# A helical minibinder against a low-complexity protein from Chloroflexota

A lone tryptophan, the only one in the target sequence, marked the site on this low-complexity protein from Chloroflexota. The surface it belonged to was made of loops that mixed aromatic, aliphatic and charged side chains with glycines.

The target, possibly one domain of the full protein: MSSLSRKSLISKIRSGESLRGINLTDCDLSNANLYRVDLSGVDLSGSSLADCNLRESSLRETNLSGCDLSRVDLRGSDVMRGDFSNSQIRGADFRLADLRGADFSGSNLRRANFSGAKLVNANFSGCNIQKTDFMGADLSDSNMSGTEWEETYFVGANLTGATLPDTK

The starting minibinder, 86 residues long: MTIELIKKLAGMFESSNKNHEAFKFLSDEELEKYKNSFKIKLEQFTEELEEAKKKGEEAEYEVRRIINGVKRSLEYVKKEEEKRKQ

The two are predicted to dock like this:
């Protein structure tokens, strides 16, 4: 059982120190400034990252399932194959992020901003995407099944090969 | 809004796509909302352009693609507004 204070944990993340052996699940990182940090491959499941600054950070293959990511700022970040499943992501900013292969299944993305994001092969199945902004995003080969497109903005998005909601 | 209309709007930033007629199916309120959204996006991505230039040519290209697509979309909204003033 390794337990660090919130301040010490944030300091280690910002310094680039190894996070080996540190339990980052179910932790509170809300409101932290994590600009340009490397959290690739880290298990953050169940944690709060609400209102964090994660701009231009690396979160490749990071486990963010079951997280509170409300209003997180992930602009320009590399989040390829990140797991965001079953998360609260209301109002998050993913503009110009690289999210190829990311899994958002079952998440609440209301009012999230994906403008210009790379979302090839991303999974949005079962998401709440009301008022979500995909303007100019590359959603090719993405899975949008089980979503409802109320006030969802797709102008300029690439939907080639995407699995769309059933409209029978 | 139908899936078919959404698909037409989705394709608008592709250089070969001339689906400006999709805006004619929007209510006056919807058209105004899109116009305002485009103006906001133009400002936002113009600000992002300076950061994208620091990242390199690929990032700069993507931001410019969006800016150009938004500018073209604003032209189409203006044309549709003019048609409605008959």
């Amino acid at each position: 059982m390794s337990s660090l204070s919130r301040k010490s944990l944030i300091s280690k993340i910002r310094s680039g120190e190894s996070l080996r052996g540190i339990n980052l699940t179910d932790c509170d990182l809300s409101n932290a400034n994590l600009y340009r940090v490397d959290l690739s491959g880290v298990d953050l499941s169940g944690s709060s990252l609400a209102d964090c600054n994660l701009r231009e950070s690396s979160l490749r293959e990071t486990n963010l399932s079951g997280c509170d990511l409300s209003r997180v700022d992930l602009r320009g970040s590399d989040v390829m194959r990140g797991d965001f499943s079953n998360s609260q992501i209301r109002g998050a900013d993913f503009r110009l992020a690289d999210l190829r292969g990311a899994d958002f299944s079952g998440s609440n993305l209301r009012r999230a901003n994906f403008s210009g994001a790379k979302l090839v092969n991303a999974n949005f199945s079962g998401c709440n995407i009301q008022k979500t902004d995909f303007m100019g995003a590359d959603l090719s080969d993405s899975n949008m099944s089980g979503t409802e497109w109320e006030e969802t903005y797709f102008v300029g998005a690439n939907l080639t090969g995407a699995t769309l909601p059933d409209t029978k | 809004m139908t899936i078919e209309l959404i698909k037409k709007l989705a394709g608008m930033f592709e250089s070969s796509n001339k689906n400006h007629e999709a805006f004619k199916f929007l209510s006056d309120e919807e058209l105004e909302k899109y116009k305002n959204s485009f103006k906001i996006k133009l400002e936002q991505f113009t600000e992002e352009l300076e950061e994208a230039k620091k990242k390199g040519e690929e990032a700069e290209y993507e931001v410019r693609r969006i800016i150009n697509g938004v500018k073209r979309s604003l032209e189409y909204v203006k044309k549709e507004e003019e048609k409605r003033k008959q």

No binding measurement entered this work; every structure and outcome was predicted. In each round a script made replacements in the best design so far, here called the template. Replacements always refer to the binder, and any residue numbered above 86 belongs to the target.

In the starting model, binder helix 1 ran from target Trp149 toward Val155 and Gly156, with Phe13 in the loop just beyond. Helix 3 stretched from target Tyr153 across Met135 and Leu96 to a charged region, and helix 4 reached target Leu96 and Gly136.

## Round 1

The replacements were p.Phe13Leu and p.Arg65Tyr, and the predicted verdict was a loss. Phe13 had rested against target Met135, Gly136, Val155 and Gly156, while Arg65 in helix 4 had hydrogen-bonded to the Gly136 backbone. The variant could not be placed reliably, so its contacts were unknown. Leucine may have been too small to span both target loops, or tyrosine unable to reproduce the arginine's bond.

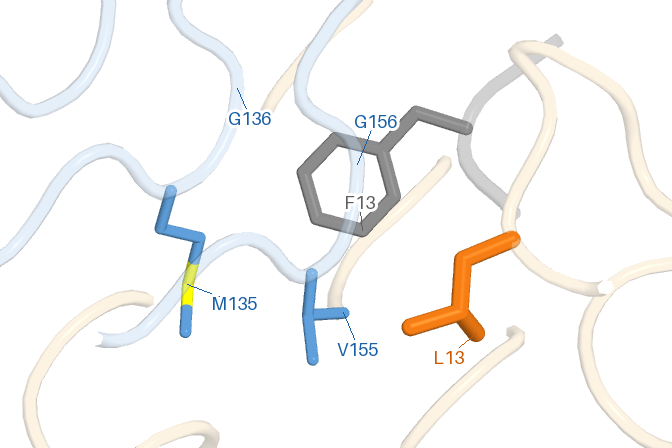
The p.Phe13Leu variant laid onto the earlier pose, with the old side chain gray, the new one orange, and target Met135, Gly136, Val155 and Gly156 blue. Only one of the repeated predictions is pictured each time, with dashes for its possible hydrogen bonds; the text follows the consensus of the predictions, so the two can differ.

## Round 2

Pairing p.Ala10Tyr with p.Lys41Thr was a predicted loss for binding. Ala10 in helix 1 had nestled against target Phe154 and Leu159, its backbone bonded to those of Gly156 and Ala157. Lys41 in helix 3 had formed a salt bridge with target Asp133 and leaned on Met135. No dependable pose emerged. Tyrosine plausibly crowded the close backbone approach, and threonine lacked lysine's charge and reach.

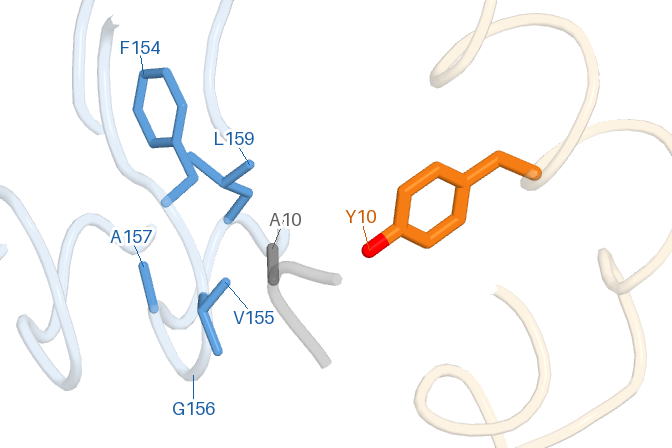
The p.Ala10Tyr variant laid onto the earlier pose, beside target Phe154, Gly156, Ala157 and Leu159.

## Round 3

Given p.Lys7Arg and p.Leu9Met, the variant was expected to fall short of the template in binding. In helix 1, Lys7 had only grazed target Leu164, whereas Leu9 had lain against Val155 and shared a backbone hydrogen bond with Gly156. Both replacements were conservative, and with the variant's position uncertain, the contacts did not explain the loss.

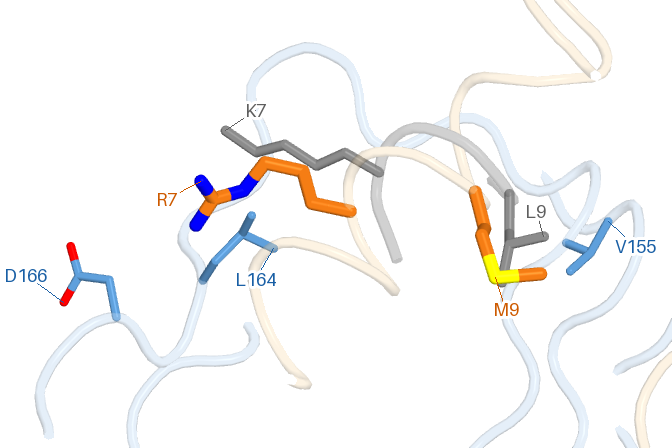
The p.Leu9Met and p.Lys7Arg replacements with target Val155, Leu164 and Asp166.

## Round 4

For the variant carrying p.Leu9Gln and p.Glu58Asp, computed binding was weaker than the template's. The model settled on no clear arrangement. Glutamine would have offered a polar amide to hydrophobic target Val155, and shortening the loop residue Glu58 could have strained its salt bridge with target Lys118.

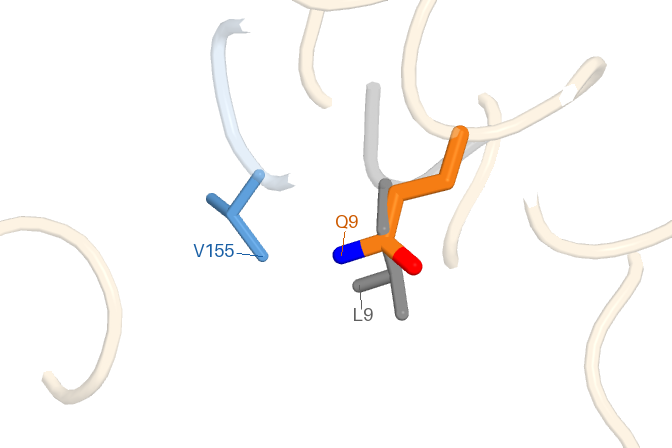
The p.Leu9Gln replacement with target Val155.

## Round 5

Next came p.Gly11Ile and p.Ser73Val, and the computed verdict was a loss. Gly11 in helix 1 had just brushed target Ala157, as Ser73 in helix 4 had brushed Val155. The variant's placement was unreliable. Such marginal contacts explained little, although branched side chains may not have fitted there. The starting design remained the template.

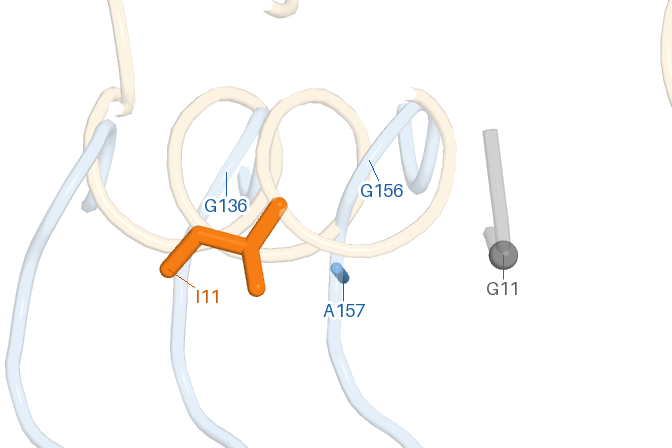
The p.Gly11Ile variant laid onto the earlier pose, near target Gly136, Gly156 and Ala157.

## Round 6

Together, p.Ala10Thr and p.Ser37His were a large predicted gain for binding. Ser37 in helix 3 had scarcely reached target Met135, but histidine hydrogen-bonded to Asp133 and lay against both it and Tyr153. Thr10 kept the backbone bonds to target Gly156 and Ala157 and the contact with Leu159, though not that with Phe154. Elsewhere, binder Ile3 gained target Pro165, and binder Phe45 and Glu48 engaged Arg95, the latter through a salt bridge.

A polar ring seemed well suited to a spot between a carboxylate and a tyrosine, but neither replacement was tested alone. Both were carried forward in the new template.

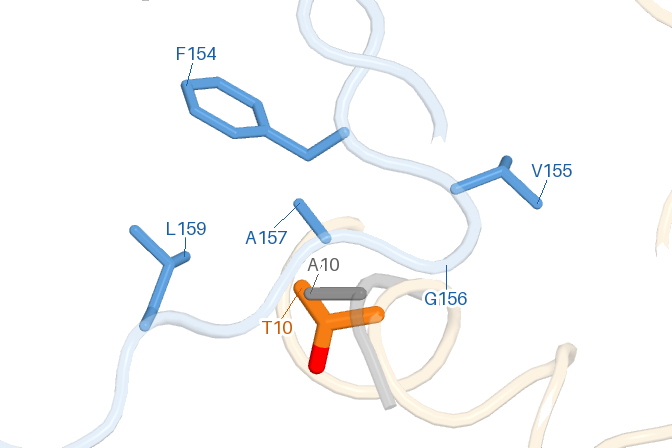
The p.Ala10Thr replacement with target Phe154, Gly156, Ala157 and Leu159.

## Round 7

With p.Tyr34Met and p.His37Ile, binding was expected to fall far short of the template's. Tyr34 in helix 3 had covered target Tyr153 and Val155, a turn away from the bond between His37 and target Asp133. No trustworthy pose was found. Isoleucine could not supply that bond, and removing both rings probably left Tyr153 poorly covered.

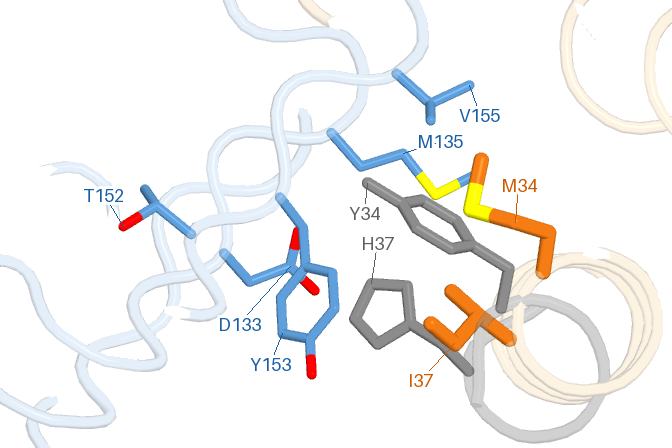
The p.His37Ile and p.Tyr34Met replacements with target Asp133, Met135, Tyr153 and Val155.

## Round 8

The p.Gln44Glu and p.Glu62Gln variant had modelled binding about on par with the template's. In helix 3, Glu44 still lay along target Arg95 and turned the former hydrogen bond into a salt bridge. Position 62 in helix 4 exchanged a glancing contact with target Gly136 for one with Lys118. The charge pair may have added little, or the second replacement may have offset it. Neither was kept from this round.

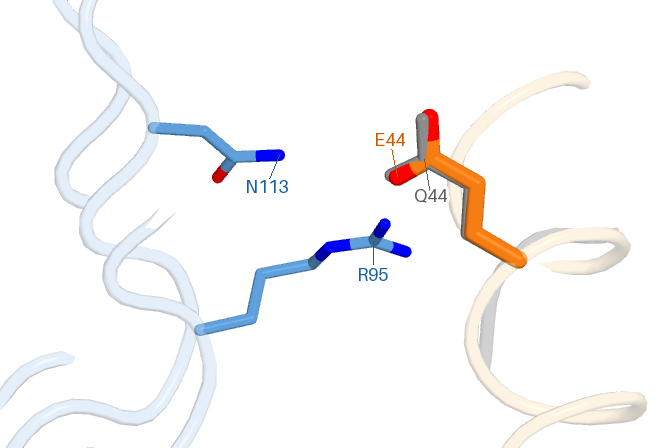
The p.Gln44Glu replacement with target Arg95 and Asn113.

## Round 9

On p.Lys55Thr and p.Val63Leu, the predicted verdict was a large loss. Lys55 in helix 3 had made a salt bridge with target Glu56, and Val63 in helix 4 had sat against Leu96. The variant could not be positioned with confidence. Threonine removed the charge, while the longer leucine may have overfilled the space beside Leu96.

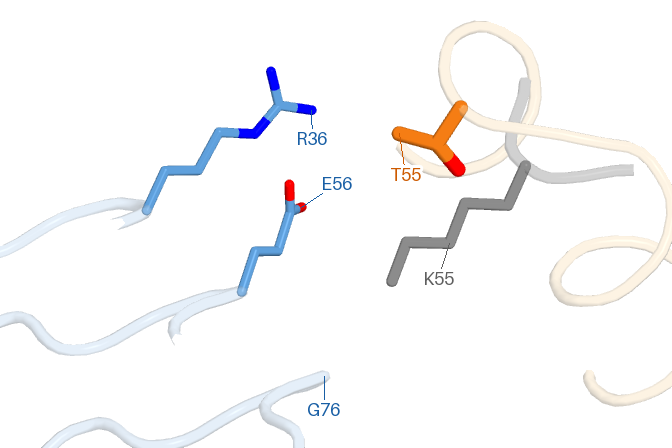
The p.Lys55Thr replacement with target Arg36, Glu56 and Gly76.

## Round 10

Combining p.Ile3Thr and p.Phe38Tyr was a large loss for computed binding. Ile3 in helix 1 had contacted target Trp149, Pro165 and Thr167, whereas threonine merely skimmed Asp166. In helix 3, Tyr38 kept target Met135 but traded packing against Val155 for a hydrogen bond to its backbone.

The binder shifted. Its Phe23 reached target Val155, but Ile6, Lys7 and Leu9 lost Phe154, Leu164 and Val155, respectively. Either a weakened hydrophobic anchor or the need to accommodate the tyrosine hydroxyl could have dislodged helix 1.

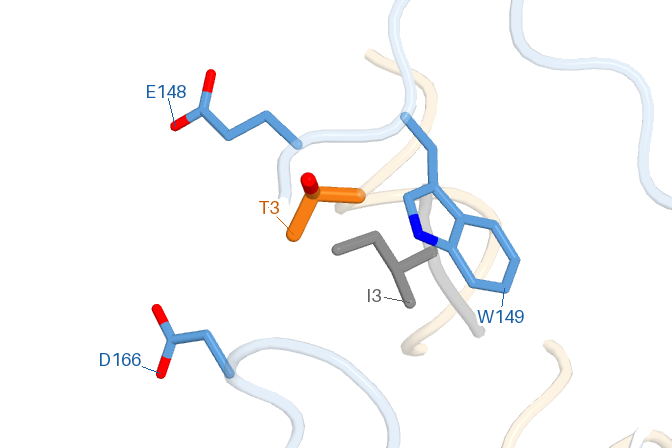
The p.Ile3Thr replacement, with the old binder laid onto the new pose, near target Glu148, Trp149 and Asp166.

## Round 11

Given p.Ile3Val and p.Ile66Ser, the variant was expected to bind far less well than the template. Its pose was unresolved. Valine offered less surface to target Trp149. Ile66 in helix 4 had made only faint contact with target Leu96 and Gly116, so any harm from serine may have arisen within the binder's own fold.

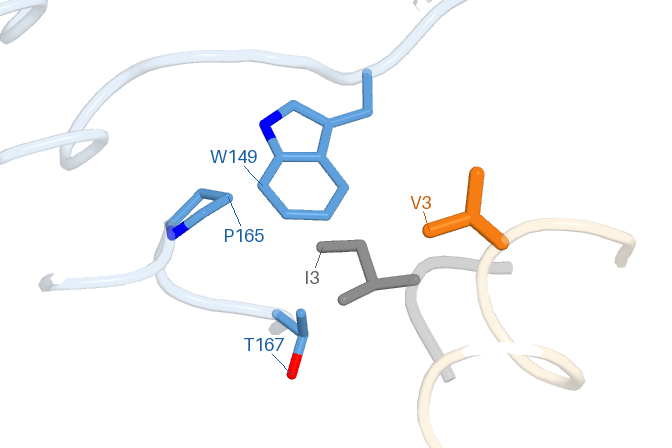
The p.Ile3Val variant laid onto the earlier pose, beside target Trp149, Pro165 and Thr167.

## Round 12

For the p.Gln44Glu and p.Glu60Pro variant, predicted binding was stronger than the template's. Glu44 again formed a salt bridge with target Arg95, and this time also hydrogen-bonded to Asn113. Loop position 60 had no lasting target contact before or after. Binder Glu51 left the like charge of target Glu56 for a salt bridge with target Arg55, and Ile66 settled against target Gly136, although binder Lys55 drew near the like-charged target Arg36.

Since p.Gln44Glu had brought no gain in round 8, its companion evidently mattered. Proline may have stiffened the loop between helices 3 and 4 and adjusted their seating. Both replacements entered the template.

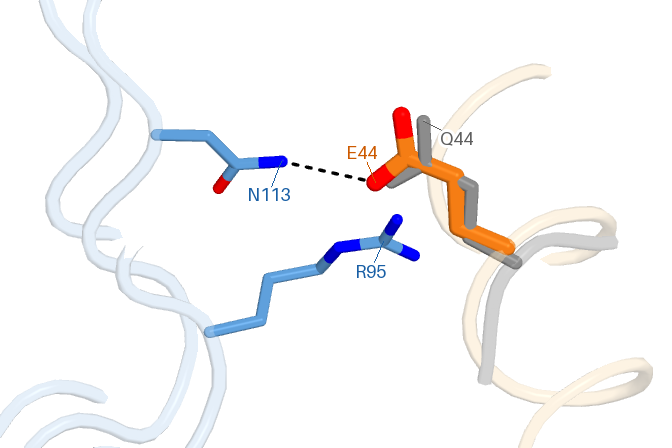
The p.Gln44Glu replacement beside target Arg95 and Asn113.

## Round 13

The replacements were p.Leu9Asp and p.Met12Ile, and the modelled verdict was a loss. In helix 1, Ile12 preserved methionine's contact with target Val155, but Asp9 gave up both Val155 and the backbone bond to Gly156. Thr10 also lost its bond to Gly156, and Ile66 left Gly136. A carboxylate probably sat poorly against valine and drew the neighbouring backbone away.

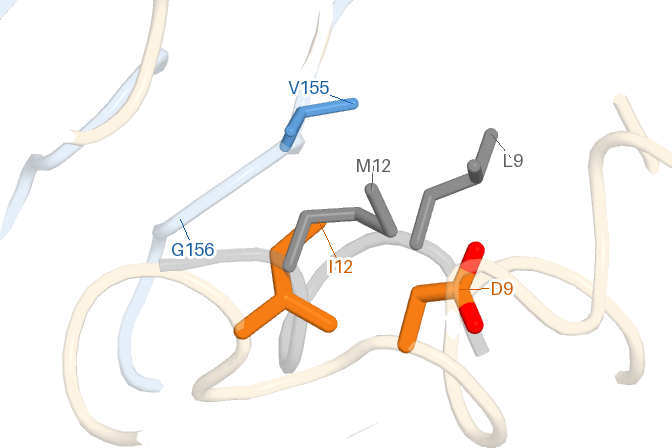
The p.Met12Ile and p.Leu9Asp replacements with target Val155 and Gly156.

## Round 14

Taken together, p.Phe13Val and p.Glu44Gln were a large predicted loss for binding. Val13 still touched target Val155 and Gly156 but no longer reached Met135 or Gly136. Gln44 kept the bond to target Asn113 and the packing against Arg95, without the salt bridge. Binder Lys7 and Leu9 also lost their contacts. The smaller side chain and the missing charge could each have contributed.

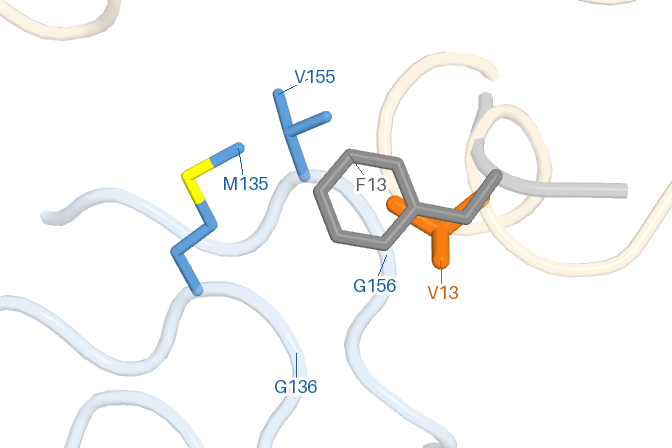
The p.Phe13Val replacement with target Met135, Gly136, Val155 and Gly156.

## Round 15

With p.Glu51Asp and p.Ile66Tyr, binding was expected to trail the template's by a wide margin. The shorter Asp51 in helix 3 hardly reached target Arg55, and the salt bridge disappeared. Tyr66 hydrogen-bonded to target Ser115 and spread over Gly116, Met135 and Gly136, but Arg65 lost its bond to Gly136 and Lys41 its packing against Asp133. The ring may have won its contacts at its neighbours' expense.

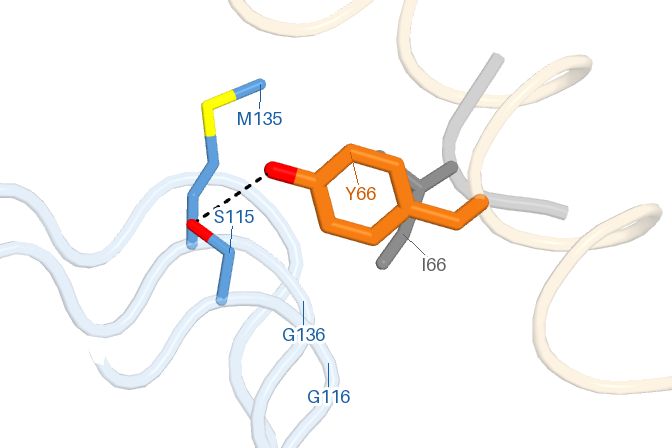
The p.Ile66Tyr replacement with target Ser115, Gly116, Met135 and Gly136.

## Round 16

The variant bearing p.Phe13Arg and p.Glu51Gln had far weaker computed binding than the template. Arg13 abandoned the phenylalanine's seat and only brushed target Asn158, while neutral Gln51 lost target Arg55. Binder Val70 picked up Met135, but Leu9 and Ile66 lost their holds. The largely nonpolar seat appeared unsuited to a charge, though the broken salt bridge may have mattered too.

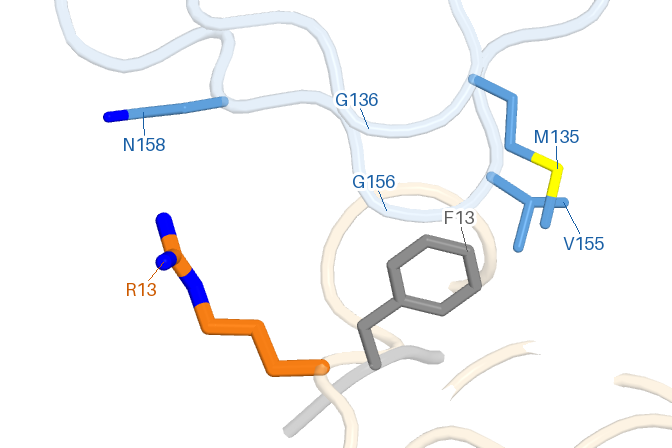
The p.Phe13Arg replacement with target Met135, Gly136, Val155, Gly156 and Asn158.

## Round 17

For p.Lys33His and p.Arg65Ala, the predicted verdict was a large loss. In helix 3, His33 exchanged lysine's salt bridge with target Glu151 for packing and a hydrogen bond with Tyr153. Ala65 could not reach the target Gly136 backbone. Gly11 gained a backbone bond to target Ala157, but Thr10 lost its own to Gly156, and His37 no longer rested on Asp133. The new contacts apparently did not repay the removal of two long, basic side chains.

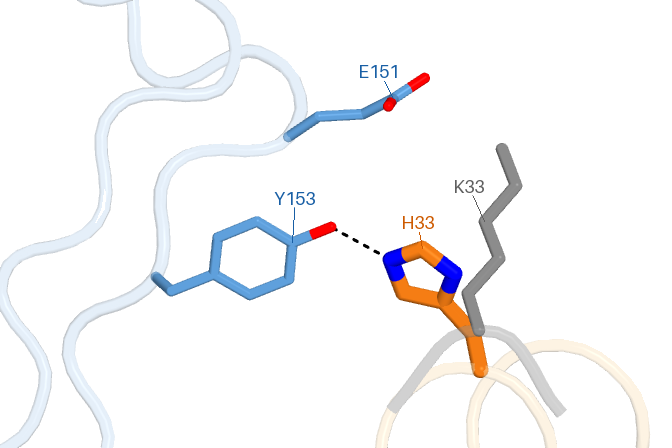
The p.Lys33His replacement with target Glu151 and Tyr153.

## Round 18

The pairing of p.Leu9Met and p.Phe13Asp was a loss for modelled binding. Met9 reproduced leucine's contacts with target Val155 and Gly156, whereas Asp13 made no sustained contact. Binder Gly11 bonded to the target Ala157 backbone and Val70 reached Met135, while Thr10 lost its bond to Gly156. The missing ring was the likelier cause, although methionine had also featured in the loss of round 3.

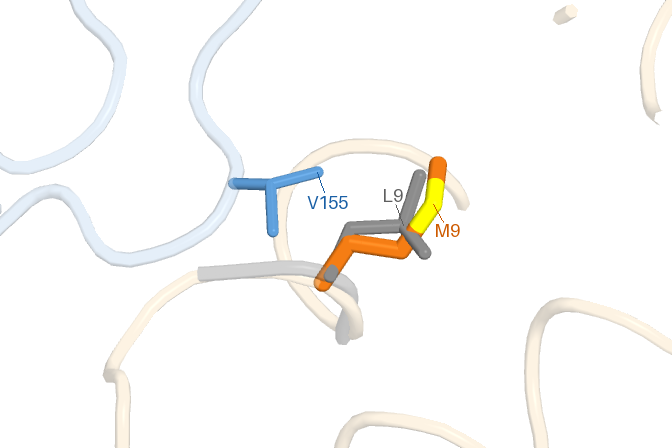
The p.Leu9Met replacement with target Val155.

## The best design

The round 12 template finished best, with far better predicted binding than the start and a confidently modelled interface. It carried p.Ala10Thr, p.Ser37His, p.Gln44Glu and p.Glu60Pro.

Its sequence: MTIELIKKLTGMFESSNKNHEAFKFLSDEELEKYKNHFKIKLEEFTEELEEAKKKGEEAPYEVRRIINGVKRSLEYVKKEEEKRKQ

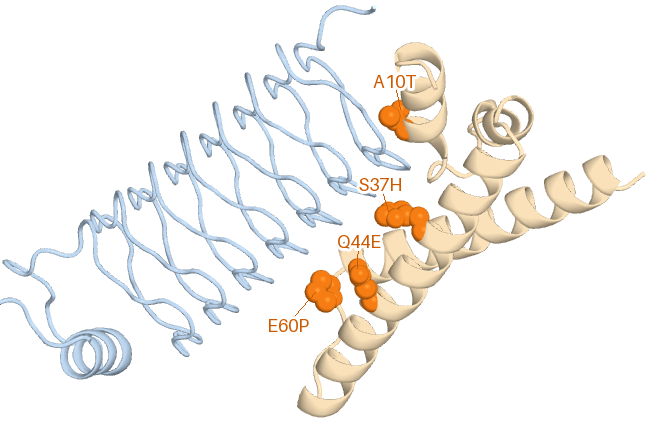
The whole final complex, with the target pale blue, the binder pale orange, and side chains that differ from the start as orange spheres.

## What the target wanted from a binder

Because replacements always came in pairs, preferences at single positions remained inferences. The predictions favored hydrophobic cover from target Trp149 to Leu96: binder Ile3 and Ile6 at the tryptophan; Leu9, Met12, Tyr34 and Phe38 around Val155; and Phe45 and Val63 on Leu96. Phe13 spanned the target's Met135 and Val155 loops, and every variant that replaced it fared worse. Position 10 suited a compact residue such as threonine, which let helix 1 bond to the target backbone at Gly156.

Along helix 3, the models favored polar partners of matching charge and sufficient reach: Lys33 for target Glu151, His37 and Lys41 for target Asp133, and Lys55 for target Glu56. Binder Glu44, Glu48 and Glu51 met target Arg95, Arg75 and Arg55, respectively. The best design also had proline in the following loop, and held target Gly136 with Arg65 and Ile66.

The predictions went against variants with smaller side chains at positions 3 and 13, charge at 13, polar groups at 9 or 38, tyrosine at 10 or 66, or shortened or neutralized partners for the target's charges. Above all, they favored adding polar contacts that left the hydrophobic seating intact.